Q: The target is a PCRF domain-containing protein from an unclassified Nonomuraea, with the sequence MTDTAMPEAIKAQQQYDALDVEVQRLADLLPSSTELIEMDEIPEKVQKVRDQYEAARAKRLDALDVLLAAKSKLGDAPLKTEAALRKAARGGEPPAA

The starting minibinder is MKKRIKKIIYYILIWIDLIKKAINRLAREISERERYIIEIIEEIIEKILFFIIRFLIERRRRD

Folding the sequences together gives this model.
């Protein structure tokens, strides 16, 4: 059987990084707490963006759980550091064993 | 007197917003295990904060 732990970890890192970007994009679209409290009511558009933000955060947390599980399967692999794994995920190459 | 209480609430909301931003930035600089725990805590805080804001808006509309 071929070793599938490193490709799995790379894919999980790619998924997490993509969701983190989306969470930050959505966070930037939302009003601050002080802006919200000054509104007469919460606009439907703001509620929709918040629903998307909450969903993206949930997906990001799931992706982080998958990433932690995938990294634990690497065992003593010398390239499981976060920096090395992100570099490999960005390039699409497996890190050097 | 009423104004003093509303001012205190407004100040607390400002501090919570600043703390949330600091925690989110720090979460990106720490290990993934610690980040997992912090992301759970952030989710709980976000839900409670939004509930409080909706409650305060609805209370103000009744007044």
């Amino acid at each position: 059987m071929t070793d599938t732990a490193m490709p799995e970890a790379i894919k999980a890192q790619q998924q997490y990084d993509a969701l983190d970007v989306e969470v930050q994009r959505l966070a930037d679209l939302l009003p601050s707490s002080t802006e919200l409290i000054e509104m007469d009511e919460i606009p439907e558009k703001v509620q929709k963006v918040r629903d998307q933000y909450e969903a993206a955060r949930a997906k990001r947390l799931d992706a982080l759980d998958v990433l932690l599980a995938a990294k634990s399967k690497l065992g003593d692999a010398p390239l499981k550091t976060e920096a090395a794994l992100r570099k490999a995920a960005r390039g699409g190459e497996p890190p050097a064993a | 007197m009423k104004k003093r209480i509303k001012k205190i609430i407004y100040y607390i909301l400002i501090w919570i917003d600043l703390i949330k931003k600091a925690i989110n930035r720090l979460a990106r600089e720490i290990s993934e295990r610690e980040r997992y725990i912090i992301e759970i805590i952030e989710e709980i805080i976000e839900k409670i904060l939004f509930f409080i804001i909706r409650f305060l808006i609805e209370r103000r509309r009744r007044d």

A: All structures and binding outcomes here are computed predictions, and none comes from an assay.

Q: What does E32I+L56S do to the binder?

A: It scores about level with the parent, the starting design, which stays. In the binder's loop, Ile32 gives up glutamate's salt bridge to target Lys71 but also its like-charge approach to target Glu82, and these may offset each other. Ser56, in the second helix, still touches target Ile37.

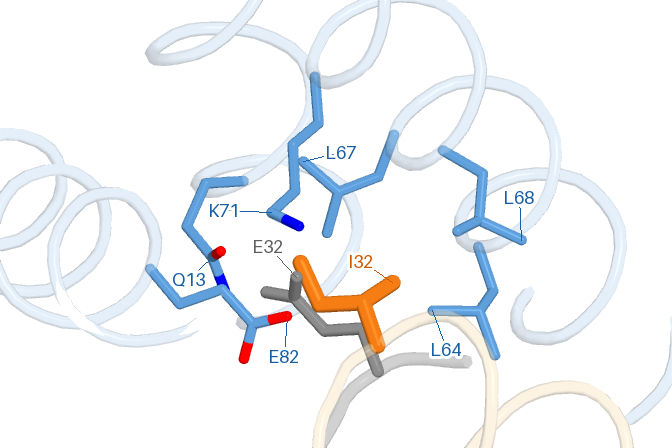
E32I beside target Leu64, Leu68, Lys71 and Glu82, with the old side chain gray, the new one orange and target residues blue. Dashes in these pictures mark polar contacts in a single prediction; the description keeps to bonds found in a majority of the models.

Q: How does R28K+R60I fare?

A: It is predicted to be severely damaging, and the model cannot place it reliably. In the parent, Arg28 of the first helix bonds with target Asp20 and Gln24, while Arg60 hydrogen-bonds to the backbone of target Ile37 and Met39. Lysine keeps the charge with less reach, and isoleucine's side chain cannot hydrogen-bond. Either change could be responsible.

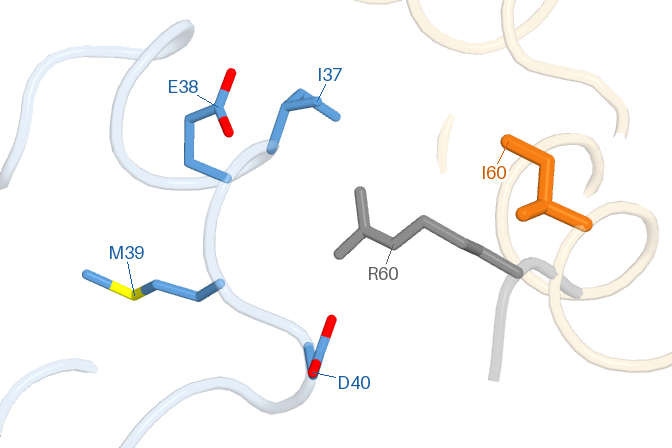
R60I near target Ile37, Glu38, Met39 and Asp40.

Q: What about E39L, in the second helix?

A: It is expected to enhance affinity and becomes the parent. The binder's Glu39 had a hydrogen bond to target Tyr16 and a salt bridge to target Arg60; leucine simply rests against that arginine. With target Leu61 and Leu64 nearby, a nonpolar side chain may suit the spot better than a charge that must shed water.

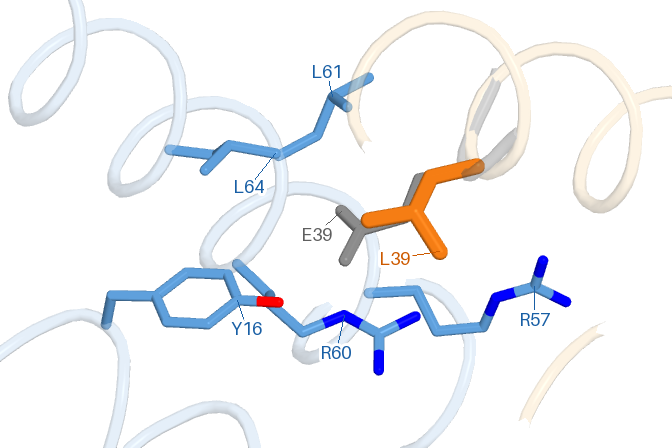
E39L among target Tyr16, Arg57, Arg60, Leu61 and Leu64.

Q: And L13M, in the first helix?

A: That scores below the parent and is dropped. Methionine touches target Ser33 and Ile37 just as leucine does, so the contacts do not explain the decline. Its greater flexibility is one possible cost.

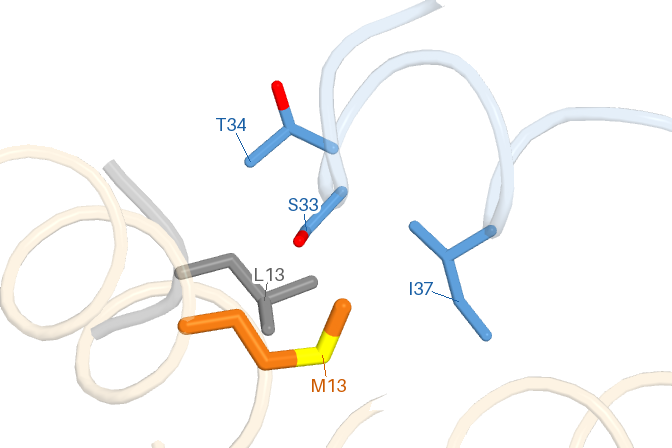
L13M beside target Ser33, Thr34 and Ile37.

Q: What happens with I40D+I53F?

A: By the model, this variant is far less likely to bind, and no dependable complex emerges. The parent's Ile40 lies against target Leu61, and its Ile53 against target Ser33, Leu36 and Ile37. Aspartate brings charge to one nonpolar contact and phenylalanine may crowd the other, but their effects cannot be separated.

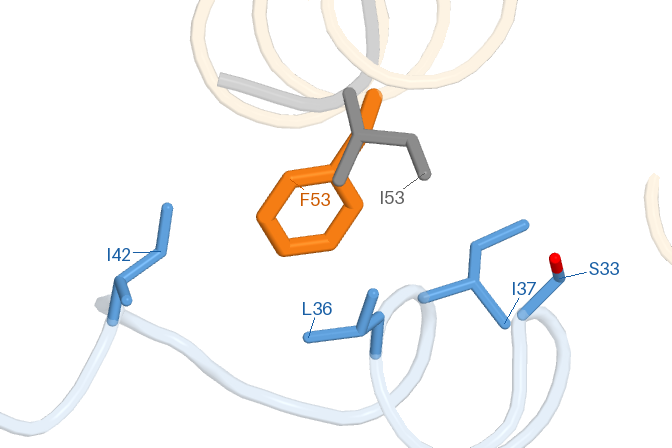
I53F near target Ser33, Leu36, Ile37 and Ile42.

Q: What does I53K do alone?

A: It is predicted to destabilize the complex greatly, leaving its arrangement uncertain. The binder's Ile53 meets a largely hydrophobic patch at target Leu36 and Ile37, where lysine would probably bury a charge without a partner. The parent keeps isoleucine.

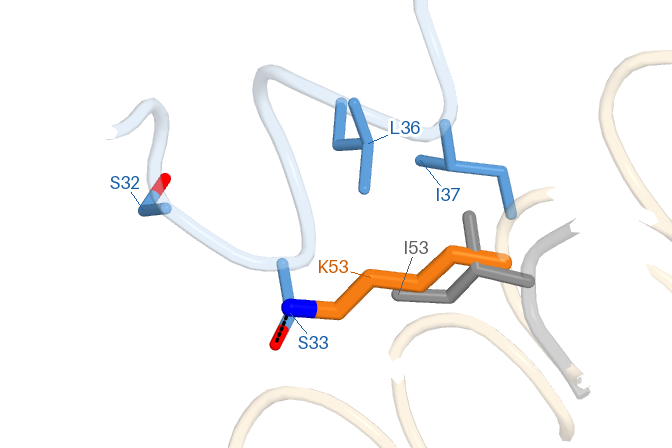
I53K near target Ser32, Ser33, Leu36 and Ile37.

Q: How does E32A+L49A compare?

A: It is predicted to be tolerated, with no clear gain, so the parent stands. Of glutamate's contacts, the binder's Ala32 keeps only target Leu68. Its Leu49 only grazed target Ser33, and Ala49 has no lasting partner. Neither original side chain seems essential, although new backbone hydrogen bonds involving target Arg86 may compensate.

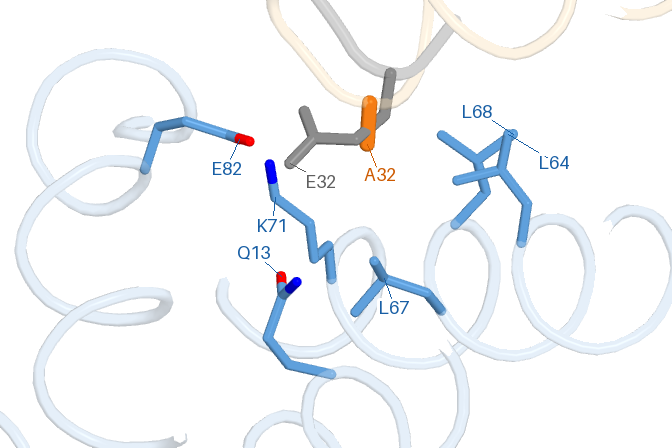
E32A beside target Leu64, Leu68, Lys71 and Glu82.

Q: What about Y10N?

A: Expected affinity is about unchanged, and tyrosine stays. In the binder's first helix, Tyr10 lies against target Ile37 and Glu38, whereas asparagine just brushes target Thr34. The ring's packing apparently adds little.

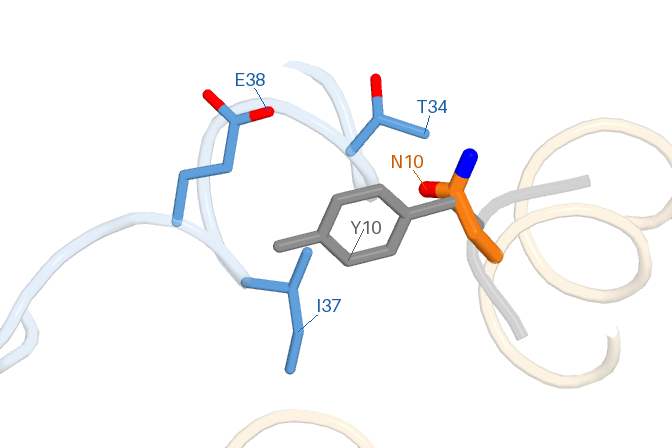
Y10N near target Thr34, Ile37 and Glu38.

Q: And Y10H?

A: This also scores about the same and is not kept. Histidine settles against target Thr34 instead of Ile37 and Glu38, again suggesting latitude at this binder position.

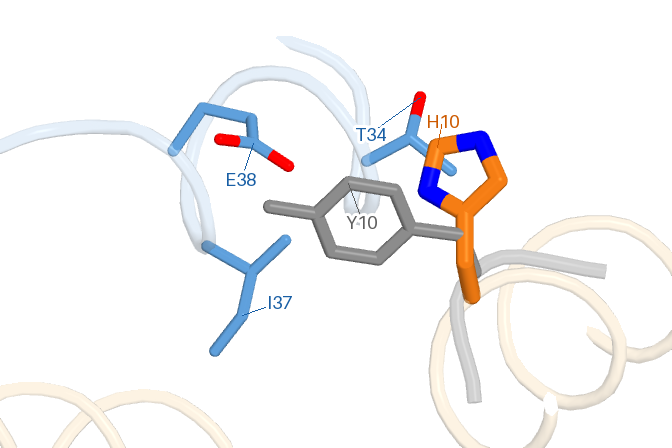
Y10H near target Thr34, Ile37 and Glu38.

Q: What comes of R35E+L39T?

A: The pair is expected to reduce affinity sharply, and its placement on the target is unresolved. The parent's Arg35 hydrogen-bonds to target Tyr16, lies on Leu64 and forms a salt bridge with Glu82. Glutamate could repel that acid, while threonine offers less nonpolar surface than the binder's Leu39. Both may contribute.

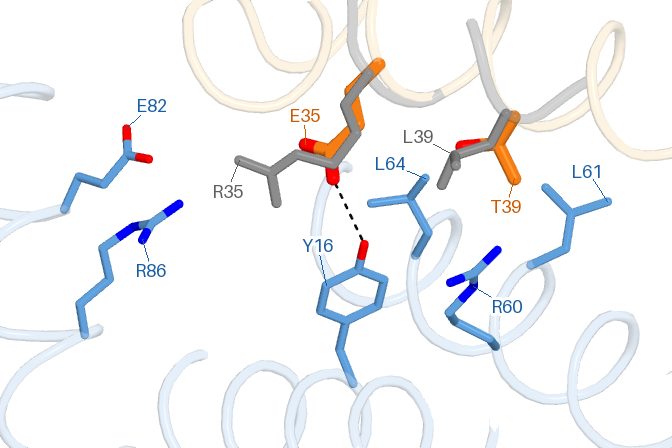
R35E+L39T among target Tyr16, Arg60, Leu61, Leu64, Glu82 and Arg86.

Q: How does L13H+I57F do?

A: It scores far below the parent, without a trustworthy docked structure. The binder's Leu13 covers target Ser33 and Ile37, and its Ile57 meets target Ile42. A polar ring at the first site or a bulky one at the second could spoil the fit of these aliphatic contacts.

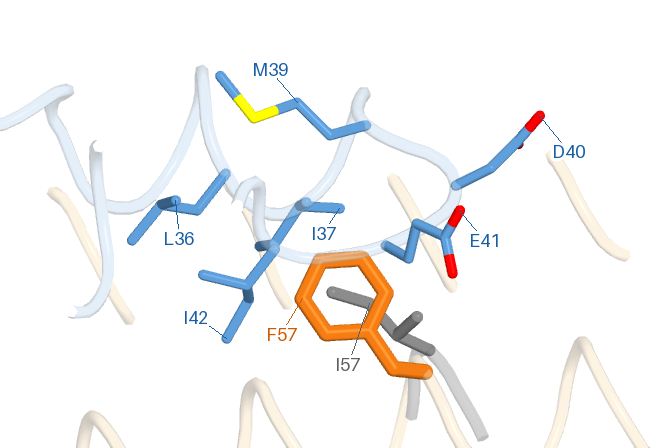
I57F near target Leu36, Ile37, Met39 and Ile42.

Q: What is predicted for Y10E+E32N?

A: Heavy damage, with no convincing binding arrangement. The binder's Glu10 would bring negative charge near target Glu38, and Asn32 cannot keep the salt bridge to target Lys71. Other variants lose that bridge harmlessly, which makes repulsion at position 10 plausible, but neither replacement appears alone.

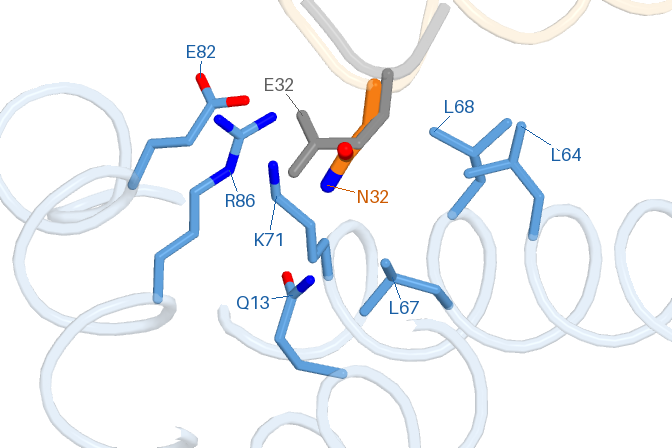
E32N near target Leu64, Leu68, Lys71, Glu82 and Arg86.

Q: What about Y36R+E43I, both in the second helix?

A: Together they are predicted to stabilize the complex, and both pass into the new parent. The binder's Tyr36 lay across target Leu61, Leu64 and Leu68; arginine keeps Leu64 and adds a salt bridge to target Asp65. Ile43 rests on target Arg57, giving up glutamate's salt bridge there but removing a like charge near target Glu54. Either a better charge match or new nonpolar packing could account for the gain.

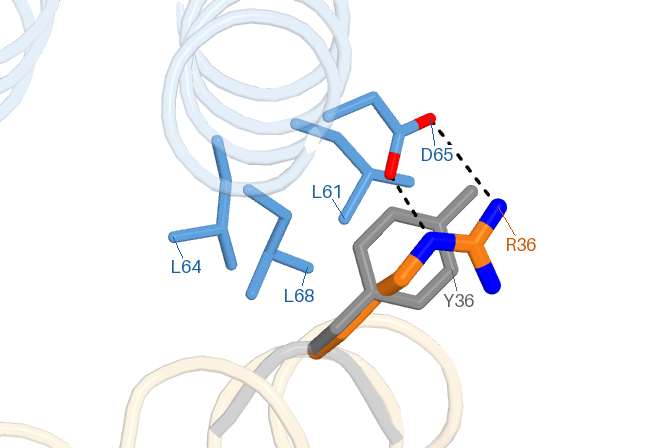
Y36R beside target Leu61, Leu64, Asp65 and Leu68.

Q: And L13M+R35K?

A: The model rates it much less likely to bind, so it is set aside. The binder's Met13 keeps target Ile37 but loses Ser33. Lys35 still touches target Leu64 but loses arginine's bonds to target Tyr16 and Glu82, perhaps because it is shorter. L13M already scores lower alone in an earlier parent, so lysine cannot take all the blame.

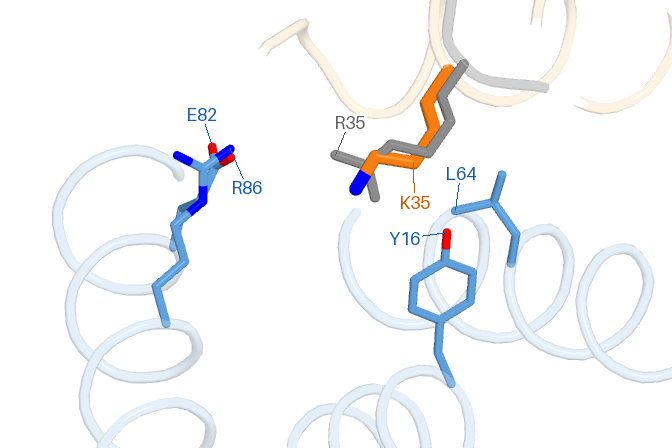
R35K near target Tyr16, Leu64, Glu82 and Arg86.

Q: How does E32G+E46D turn out?

A: It is predicted to be advantageous and takes over as the parent. The binder's Gly32 only skims target Leu68 and Glu82, losing both the Lys71 salt bridge and the clash of charges with Glu82. Asp46 keeps glutamate's salt bridges to target Arg50 and Arg57 and also nestles against Arg57. A freer loop or a snugger acid could help; removing Glu32 brings no clear gain in earlier variants.

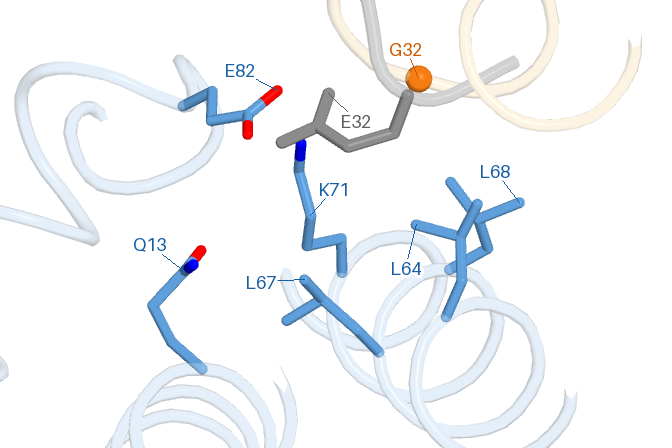
E32G beside target Leu64, Leu68, Lys71 and Glu82.

Q: What does I57L+R60K do?

A: It is predicted to be neutral, and the parent is retained. The binder's Leu57 keeps target Ile37 and Ile42 and also reaches Glu41. Lys60 preserves the hydrogen bonds to the backbone of target Ile37 and Met39. Both replacements appear to do their predecessors' jobs.

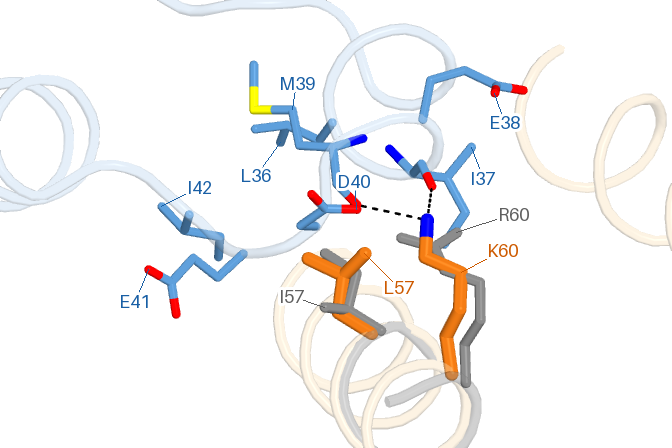
I57L+R60K beside target Ile37, Met39, Glu41 and Ile42.

Q: Which design is best overall?

A: The one carrying E32G+Y36R+E39L+E43I+E46D, which scores far above the start and has a confidently predicted interface. Its sequence is MKKRIKKIIYYILIWIDLIKKAINRLAREISGRERRIILIIEIIIDKILFFIIRFLIERRRRD

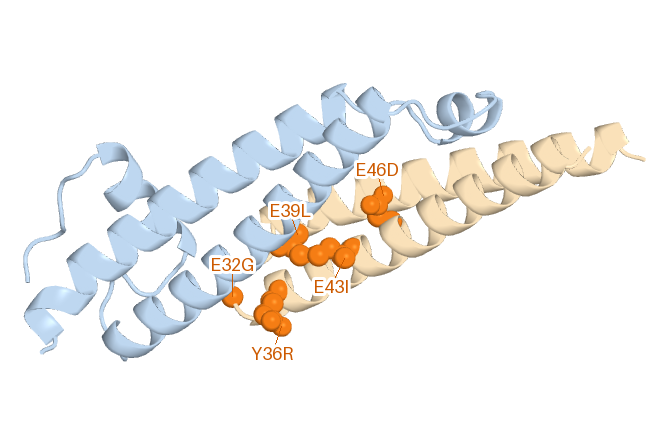
The final complex, with the target pale blue, the binder pale orange and side chains that differ from the start as orange spheres.

Q: What does this target want from a binder?

A: The predictions favor aliphatic side chains against target Leu36, Ile37 and Ile42, notably the binder's Leu13, Ile53 and isoleucine or leucine at 57, with Phe50 alongside. Binder position 60 suits arginine or lysine, which hydrogen-bond to the target backbone. The binder's Leu39, Ile40 and Ile43 form another nonpolar patch on target Leu61.

Around these patches, the favored design matches charges: its Arg35 meets target Glu82, Arg36 meets target Asp65, and Asp46 meets target Arg50 and Arg57. Its Asp17 and Arg28 hydrogen-bond to target Ser33 and Gln24. Binder positions 10, 32 and 49 allow smaller residues in several variants.

The predictions argue most directly against lysine at binder position 53 and methionine at 13. From paired replacements only, they also caution against acids at 10, 35 or 40, rings at 13, 53 or 57, lysine at 35 and isoleucine at 60.